# Shaping a minibinder against archemetzincin

The binder covers a patch of archemetzincin where aromatic side chains lie among charged and polar groups, mostly on helices and loops. It is a 64-residue minibinder that meets this surface with its second helix, third helix and C-terminal tail.

Target sequence: MSRIHIVPINEIDPSFLSRLSLCLEERFLYEFVVEKSLTLPASSINPTRKQFFLNTIISKIQAARPGPGYVLALTHFDLYKTSHNFIFGDANEHEQVAVVSLHRLRADFYGDGPDENTLFQRTLKECVHELGHAFGLKHCYNARCVMYFSNSIYDTDSKLSYFCESCDRRSRAKTQ

Starting binder: MVEEMLKEFEKLAEKFDELYEKDPEAALLKYPDEIDAAYYHLQKKGADLSKFARVARYVFQNVF

Modelled complex:
């Protein structure tokens, strides 16, 4: 069975990652393995934006892939890419990589008090969404499907952390 | 409540528009996080945000 490697970019709480891997295994026919973190130095930040460029993350992953299989990279860093002020995540089907930023998934980013469960549920949804893209899925028009396009965190909160039946079938066809 | 939140958001959107006219890069660095948070709380309250579609487009830019 193919593996999906969960790769933290800098440190992420191990119990958070362990809980996440179990939930992802429920949704996918893959073994999820939490790998040793990769370190991105603070000097890589864009000092004007206070954000890290997505391609810097991708380059780090490609230079240090833990083995065959998909990579799901997670980071606390705020990310941007060309023509985007920020991103929750990104995926590349050809490179078999998904990246998720926790920065804008935290409740305190929006002026609420810290809330671990909100962070976890948002992270799970974003991980399933970006892995769906890495498997070749496109956005879904079903607003309850995890592949529904989120314009804002409100859309993410409104959808489920599961594929709809149609997207689920397509994701399984990709895994063979 | 929602009306007061909308009035405060409207002021914030006007500040964004004013700076954007002068210096779009500065506006996109200064205001989006505050706008995102305020917009989110208005969405949770079911507010009609249709008049702010242009500001939302600049702030959110298809994050997925």
């Amino acid at each position: 069975m193919s593996r999906i490697h969960i790769v933290p970019i800098n440190e992420i709480d191990p119990s958070f990652l362990s809980r996440l891997s179990l939930c992802l295994e429920e949704r996918f026919l893959y073994e999820f393995v939490v790998e040793k973190s990769l370190t991105l130095p603070a000097s890589s930040i864009n000092p004007t934006r206070k954000q890290f460029f997505l391609n810097t993350i991708i380059s780090k992953i490609q230079a240090a892939r833990p083995g065959p299989g998909y990579v799901l990279a997670l980071t606390h860093f705020d990310l941007y890419k060309t023509s985007h002020n920020f991103i929750f995540g990104d995926a590349n089907e050809h490179e078999q990589v998904a990246v998720v930023s926790l920065h804008r998934l935290r409740a305190d980013f929006y002026g609420d008090g810290p809330d671990e469960n909100t962070l976890f549920q948002r992270t799970l949804k974003e991980c399933v969404h970006e892995l769906g893209h890495a498997f070749g899925l496109k956005h879904c028009y079903n607003a309850r499907c995890v592949m529904y396009f989120s314009n804002s965190i409100y859309d993410t909160d409104s959808k489920l952390s599961y594929f709809c039946e149609s997207c689920d079938r397509r994701s399984r066809a990709k895994t063979q | 409540m929602v009306e007061e939140m909308l009035k405060e958001f409207e002021k914030l959107a006007e500040k964004f528009d004013e700076l954007y006219e002068k210096d779009p890069e500065a506006a996109l660095l200064k205001y989006p996080d505050e706008i995102d948070a305020a917009y989110y709380h208005l969405q949770k309250k079911g507010a009609d945000l249709s008049k702010f579609a242009r500001v939302a487009r600049y702030v959110f830019q298809n994050v997925f």

All structures and binding outcomes here come from computation, not measurement. Each variant mutates the running best, initially the starting binder.

## Asp33→Ser + His41→Phe + Tyr58→Gln + Val63→Leu

Does this variant outperform the running best at binding?

Result: No, it is predicted to underperform badly. Originally, Asp33 forms a salt bridge with target Arg104, His41 hydrogen-bonds to target Tyr110 and Asp112, Tyr58's backbone bonds to target Asn85, and Val63 grazes the surface. The variant cannot be placed reliably. Lost polar contacts may contribute, but no mutation can be singled out.

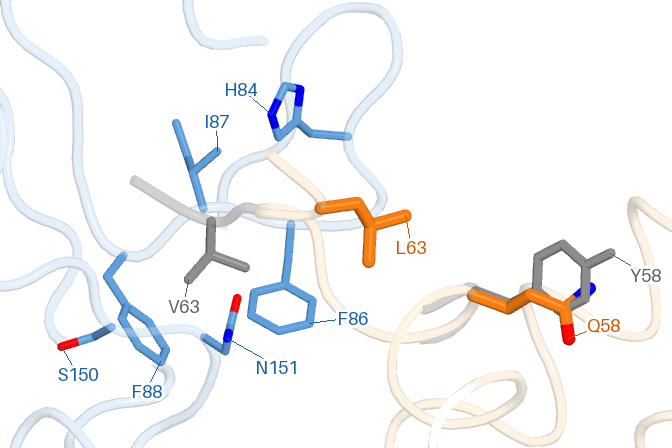
Val63→Leu and Tyr58→Gln overlaid on the earlier pose, with old side chains gray, new ones orange, and target residues including His84, Phe86 and Phe88 blue. Only one of the repeated predictions is pictured each time, with dashes for its possible hydrogen bonds; a bond that most other predictions lack is treated as absent in the text.

## Val59→Leu

If Val59→Leu is made, does binding suffer?

Result: Yes, predicted binding suffers greatly. This third-helix position loses its backbone hydrogen bond to target Asn85, and binder Phe60 stops resting against target Ser152. The longer side chain may displace the helix.

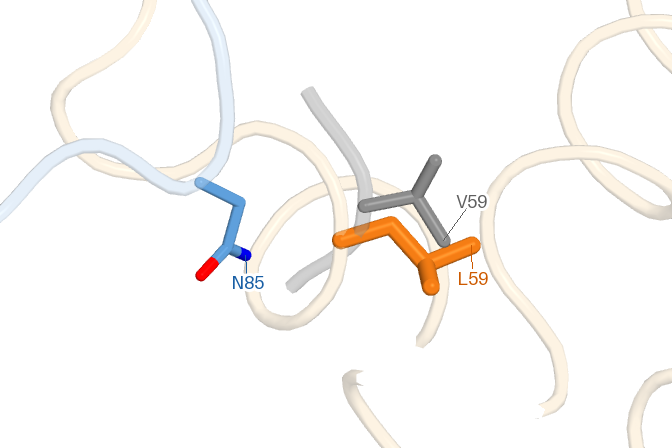
Val59→Leu beside target Asn85.

## Asp33→Phe + Tyr58→Met + Asn62→Tyr + Val63→Leu

What happens to affinity when these mutations are introduced?

Result: Predicted affinity falls sharply. Phenylalanine cannot keep Asp33's salt bridge, and tyrosine adds bulk where Asn62 meets target Phe149. With no dependable model of the complex, the cause remains uncertain.

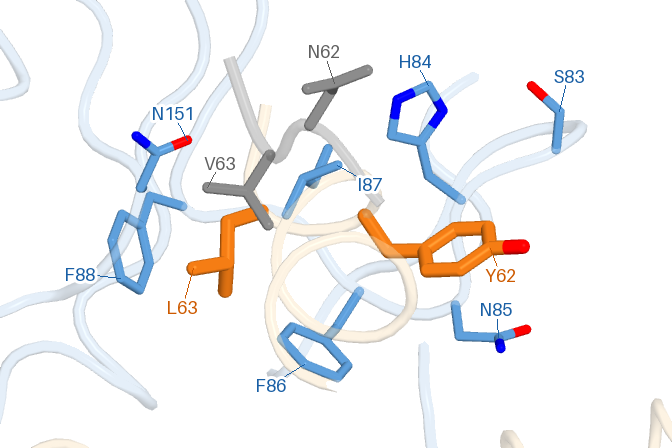
Val63→Leu and Asn62→Tyr with target His84, Asn85, Phe86 and Phe88.

## His41→Gln

Would the His41→Gln variant bind better or worse than the running best?

Result: Neither; predicted binding is about the same. Glutamine reproduces histidine's hydrogen bonds to target Asp112 and the backbone of target Tyr110. Binder Lys44 gains a salt bridge to that aspartate, but the running best stays unchanged.

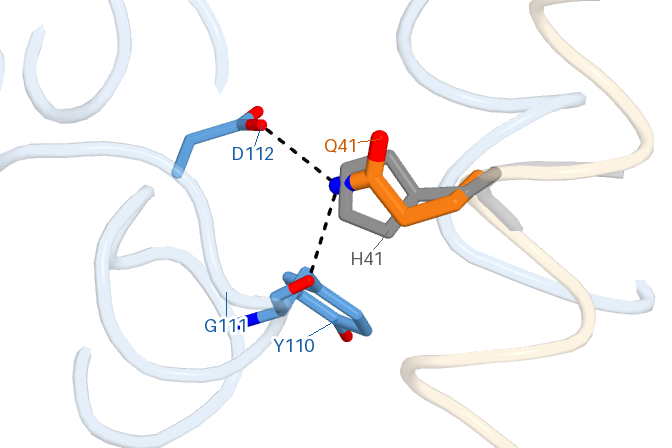
His41→Gln with target Tyr110, Gly111 and Asp112.

## His41→Leu + Phe60→Val + Gln61→Met + Asn62→Tyr

Does this combination outperform the running best?

Result: No, it is expected to bind far worse. Leucine and methionine cannot replace the hydrogen bonds of His41 and Gln61, the latter to target Asn85's backbone. Valine shrinks the side chain against target Asn151 and Ser152, while tyrosine enlarges the one against target Phe149. No clear arrangement emerges, and the effects cannot be separated.

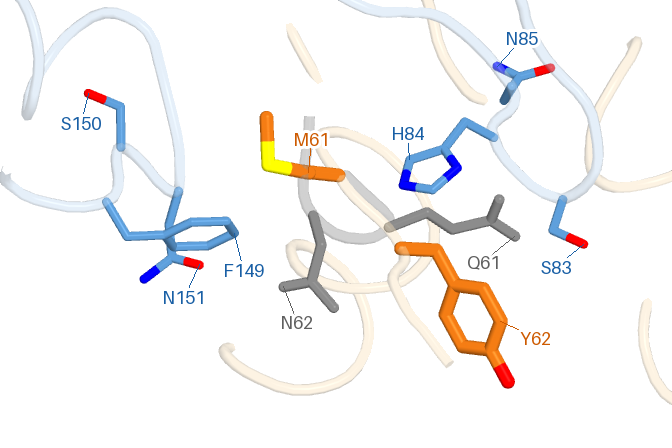
Asn62→Tyr and Gln61→Met with target Asn85, Phe149 and Asn151.

## Lys44→Phe

If Lys44→Phe is made, does binding suffer?

Result: Yes, computed binding suffers severely. Lys44, on the second helix, lies against target Tyr154, whereas the variant has no trustworthy placement. A rigid ring may fit poorly where a flexible chain sits.

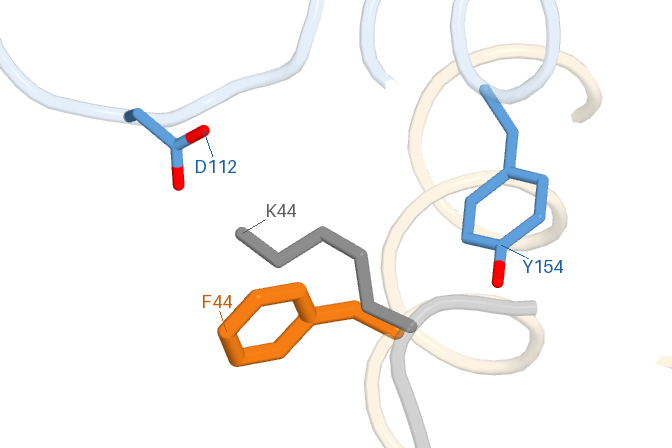
Lys44→Phe with target Asp112 and Tyr154.

## Asp36→Ile

What happens to affinity with Asp36→Ile?

Result: Predicted affinity rises, making this the running best. On the second helix, aspartate only brushes target Phe86, Arg104, Phe109 and Tyr110; isoleucine settles against the Phe86 and Tyr110 rings. Nonpolar packing probably outweighs the loss of binder Tyr58's backbone bond to target Asn85.

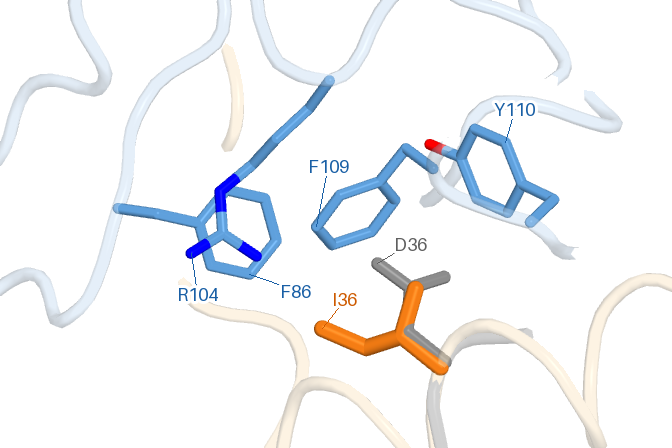
Asp36→Ile with target Phe86, Arg104, Phe109 and Tyr110.

## Leu29→Phe + Asp33→Tyr + Ile36→Arg + Phe64→Leu

Would this variant bind better or worse than the running best?

Result: Far worse, by prediction. It removes Asp33's charge, puts a charge where Ile36 meets aromatic rings, and alters the residues touching target Thr48 and Arg49 (Leu29) and target His129 (Phe64). Any of these could matter, and the new contacts are unresolved.

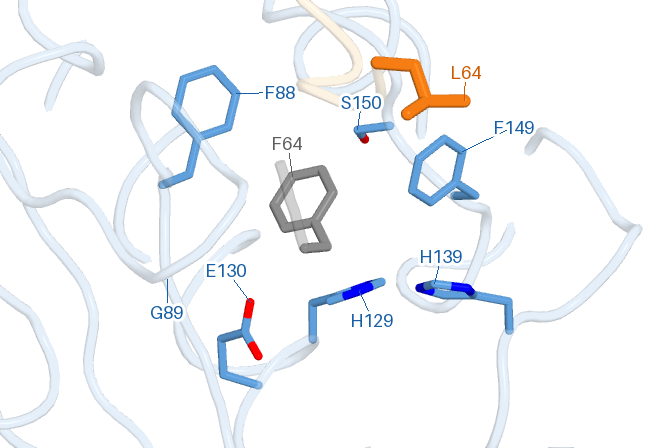
Phe64→Leu overlaid on the earlier pose, with target Phe88, His129 and Glu130.

## His41→Gln + Lys45→Arg + Tyr58→Arg + Phe64→Arg

Does this variant outperform the running best?

Result: Yes, it is predicted to bind better, and all four mutations carry forward. Where Phe64 leans on target His129, Arg64 touches target His133 and forms salt bridges with target Asp90 and Glu130, despite the like charge of target Lys81 nearby. Gln41 preserves the hydrogen bonds, position 45 still makes no lasting contact, and position 58 still skims target Asn85. The new charge pairing is a plausible cause, though no variant isolates it.

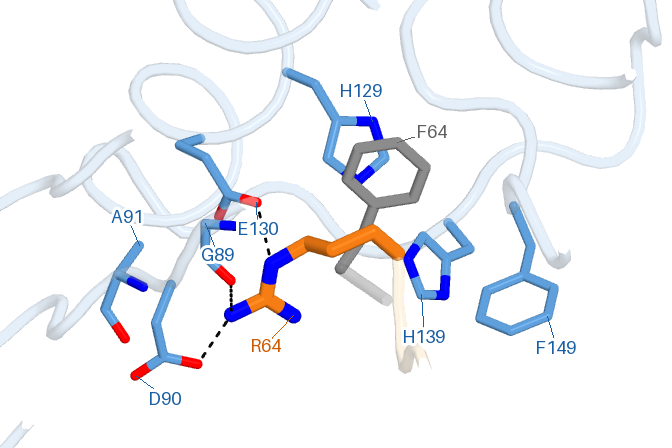
Phe64→Arg with target Asp90, His129 and Glu130.

## Leu29→Phe

If Leu29→Phe is made, does binding suffer?

Result: Yes, modelled binding suffers. Both side chains reach from the second helix to target Thr48 and Arg49, so the contacts do not explain the decline.

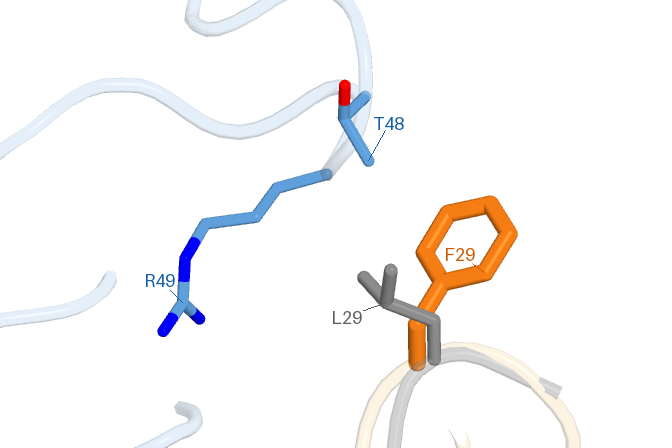
Leu29→Phe with target Thr48 and Arg49.

## Tyr40→Asn

What happens to affinity with Tyr40→Asn?

Result: Predicted affinity falls steeply. Tyr40, on the second helix, nestles among target Tyr110, Ile153 and Tyr154 and hydrogen-bonds to target Arg122. Asparagine is probably too short to do both jobs, and the binder's position becomes uncertain.

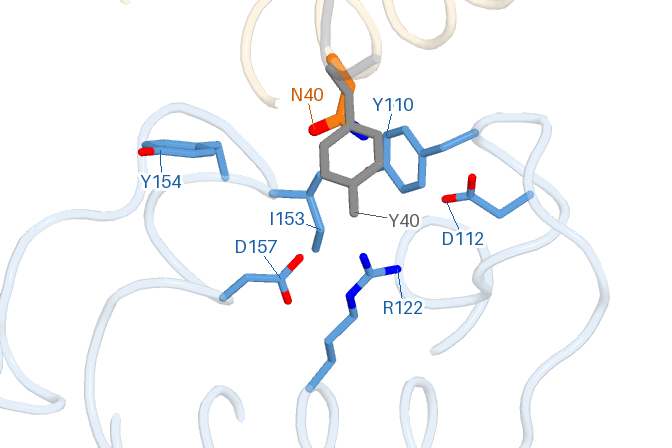
Tyr40→Asn with target Tyr110, Arg122, Ile153 and Tyr154.

## Tyr40→Met

Would the Tyr40→Met variant bind better or worse?

Result: Much worse, as computed, again without a reliable placement. Methionine is long and nonpolar but lacks tyrosine's ring and hydroxyl, suggesting that hydrophobicity alone is insufficient here.

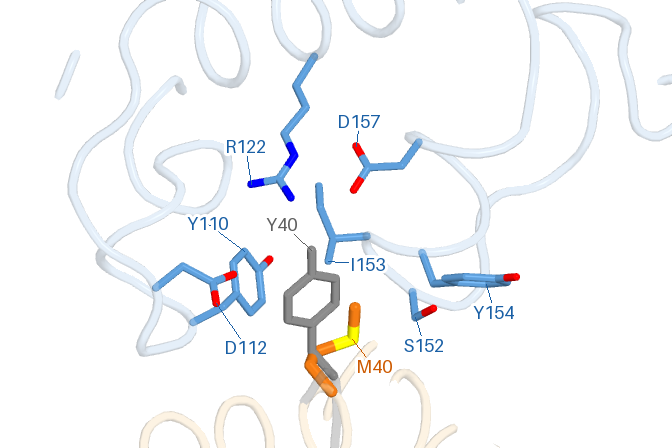
Tyr40→Met with target Tyr110, Arg122, Tyr154 and Asp157.

## Pro32→Met

Does the Pro32→Met variant outperform the running best?

Result: Yes, it is predicted to outperform it and takes its place. Proline has no consistent target contact, while methionine reaches target Asn85 and Phe86. Binder Ile36 now also touches target Phe109, and binder Gln43 and Arg58 gain hydrogen bonds to target Ser152 and Asn85 respectively, although binder Leu29 leaves target Arg49. Added packing likely helps, and removing proline may also steady the second helix.

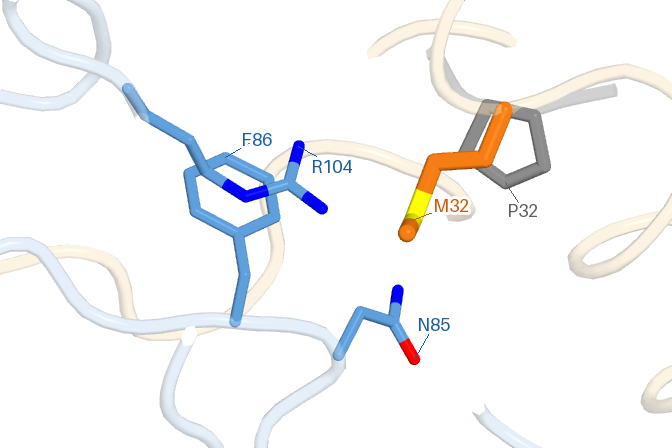
Pro32→Met with target Asn85, Phe86 and Arg104.

## Lys44→Leu

If Lys44→Leu is made, does binding suffer?

Result: No, it is expected to hold steady, and Lys44 stays. Leucine keeps the contact with target Tyr154 but gives up the salt bridge to target Asp112, so that bridge appears dispensable. Elsewhere, binder Asn62 gains a hydrogen bond to target Asn85, and binder Gln43 loses its bond to target Ser152.

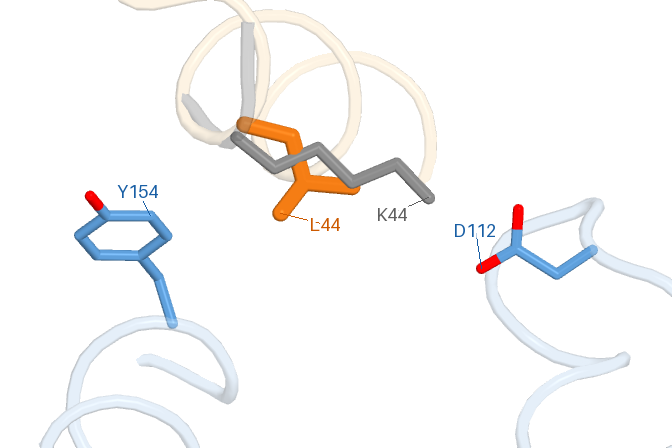
Lys44→Leu with target Asp112 and Tyr154.

## Arg58→Gln

What happens to affinity with Arg58→Gln?

Result: Predicted affinity holds steady, and Arg58 stays. Both residues hydrogen-bond to target Asn85 through their own backbone, which may explain why the swap matters little.

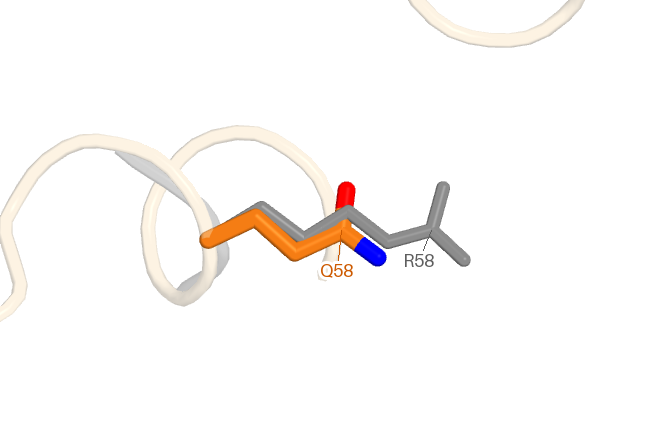
Arg58→Gln, with no target residue near enough to show.

## Arg64→Gln

Would the Arg64→Gln variant bind better or worse?

Result: Neither; computed binding is similar, and Arg64 stays. Glutamine trades the salt bridge with target Glu130 for hydrogen bonds to target Glu126, Ser150 and Lys159, while binder Val63 gains a backbone bond to target Phe88. One polar network seems to substitute for another.

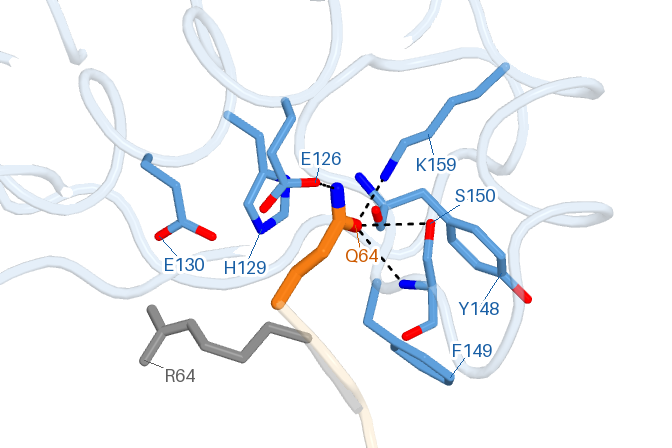
Arg64→Gln with target Glu126, Glu130, Ser150 and Lys159.

## Val63→Glu

Does the Val63→Glu variant outperform the running best?

Result: No, they are predicted to perform alike, and Val63 stays. Valine rests against target Phe86 and Phe88, whereas glutamate finds no regular partner, and binder Gln43 loses its bond to target Ser152. These contacts apparently add little.

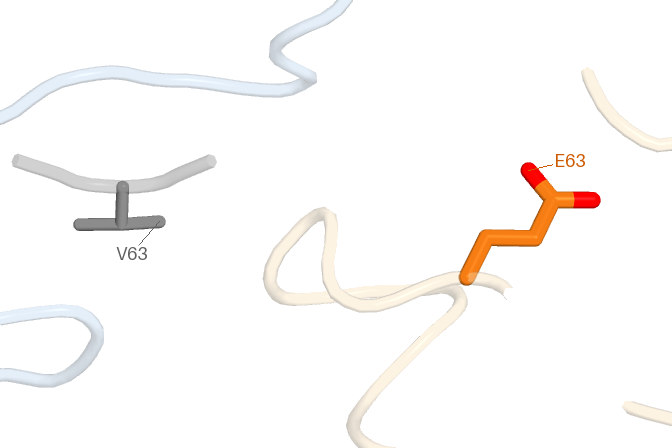
Val63→Glu with the earlier binder overlaid on the new pose and no target residue near enough to show.

## The final design

The overall best is the Pro32→Met variant, which also carries Asp36→Ile + His41→Gln + Lys45→Arg + Tyr58→Arg + Phe64→Arg. It is predicted to bind far better than the start, with a confidently modelled interface.

Final binder: MVEEMLKEFEKLAEKFDELYEKDPEAALLKYMDEIIAAYYQLQKRGADLSKFARVARRVFQNVR

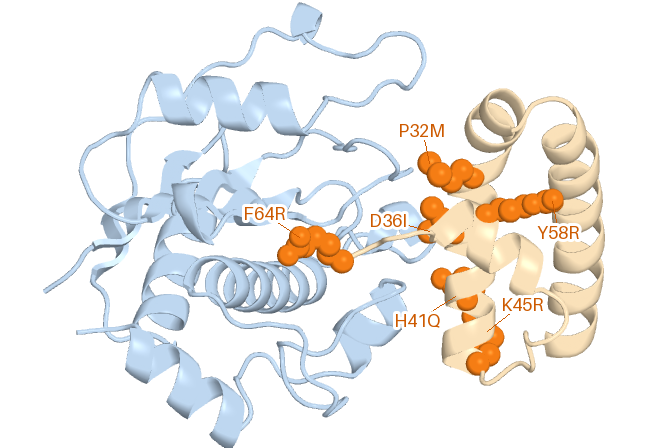
The final complex, with the target pale blue, the binder pale orange and side chains changed from the start as orange spheres.

## What this target wants from a binder

The predictions favor a second helix that lays nonpolar side chains, Met32 and Ile36, on the patch formed by target Phe86, Phe109 and Tyr110. They favor tyrosine at binder position 40, combining ring packing with hydrogen bonds to target Arg122 and Asp157. The leading designs also keep Asp33 opposite target Arg104 and histidine or glutamine at 41, though these features are only ever removed alongside other mutations.

Other binder positions look more forgiving: 44 accepts lysine or leucine, 58 and 64 accept arginine or glutamine, and 63 accepts valine or glutamate. The predictions argue against phenylalanine at 29 or 44, leucine in place of Val59, and asparagine or methionine in place of Tyr40.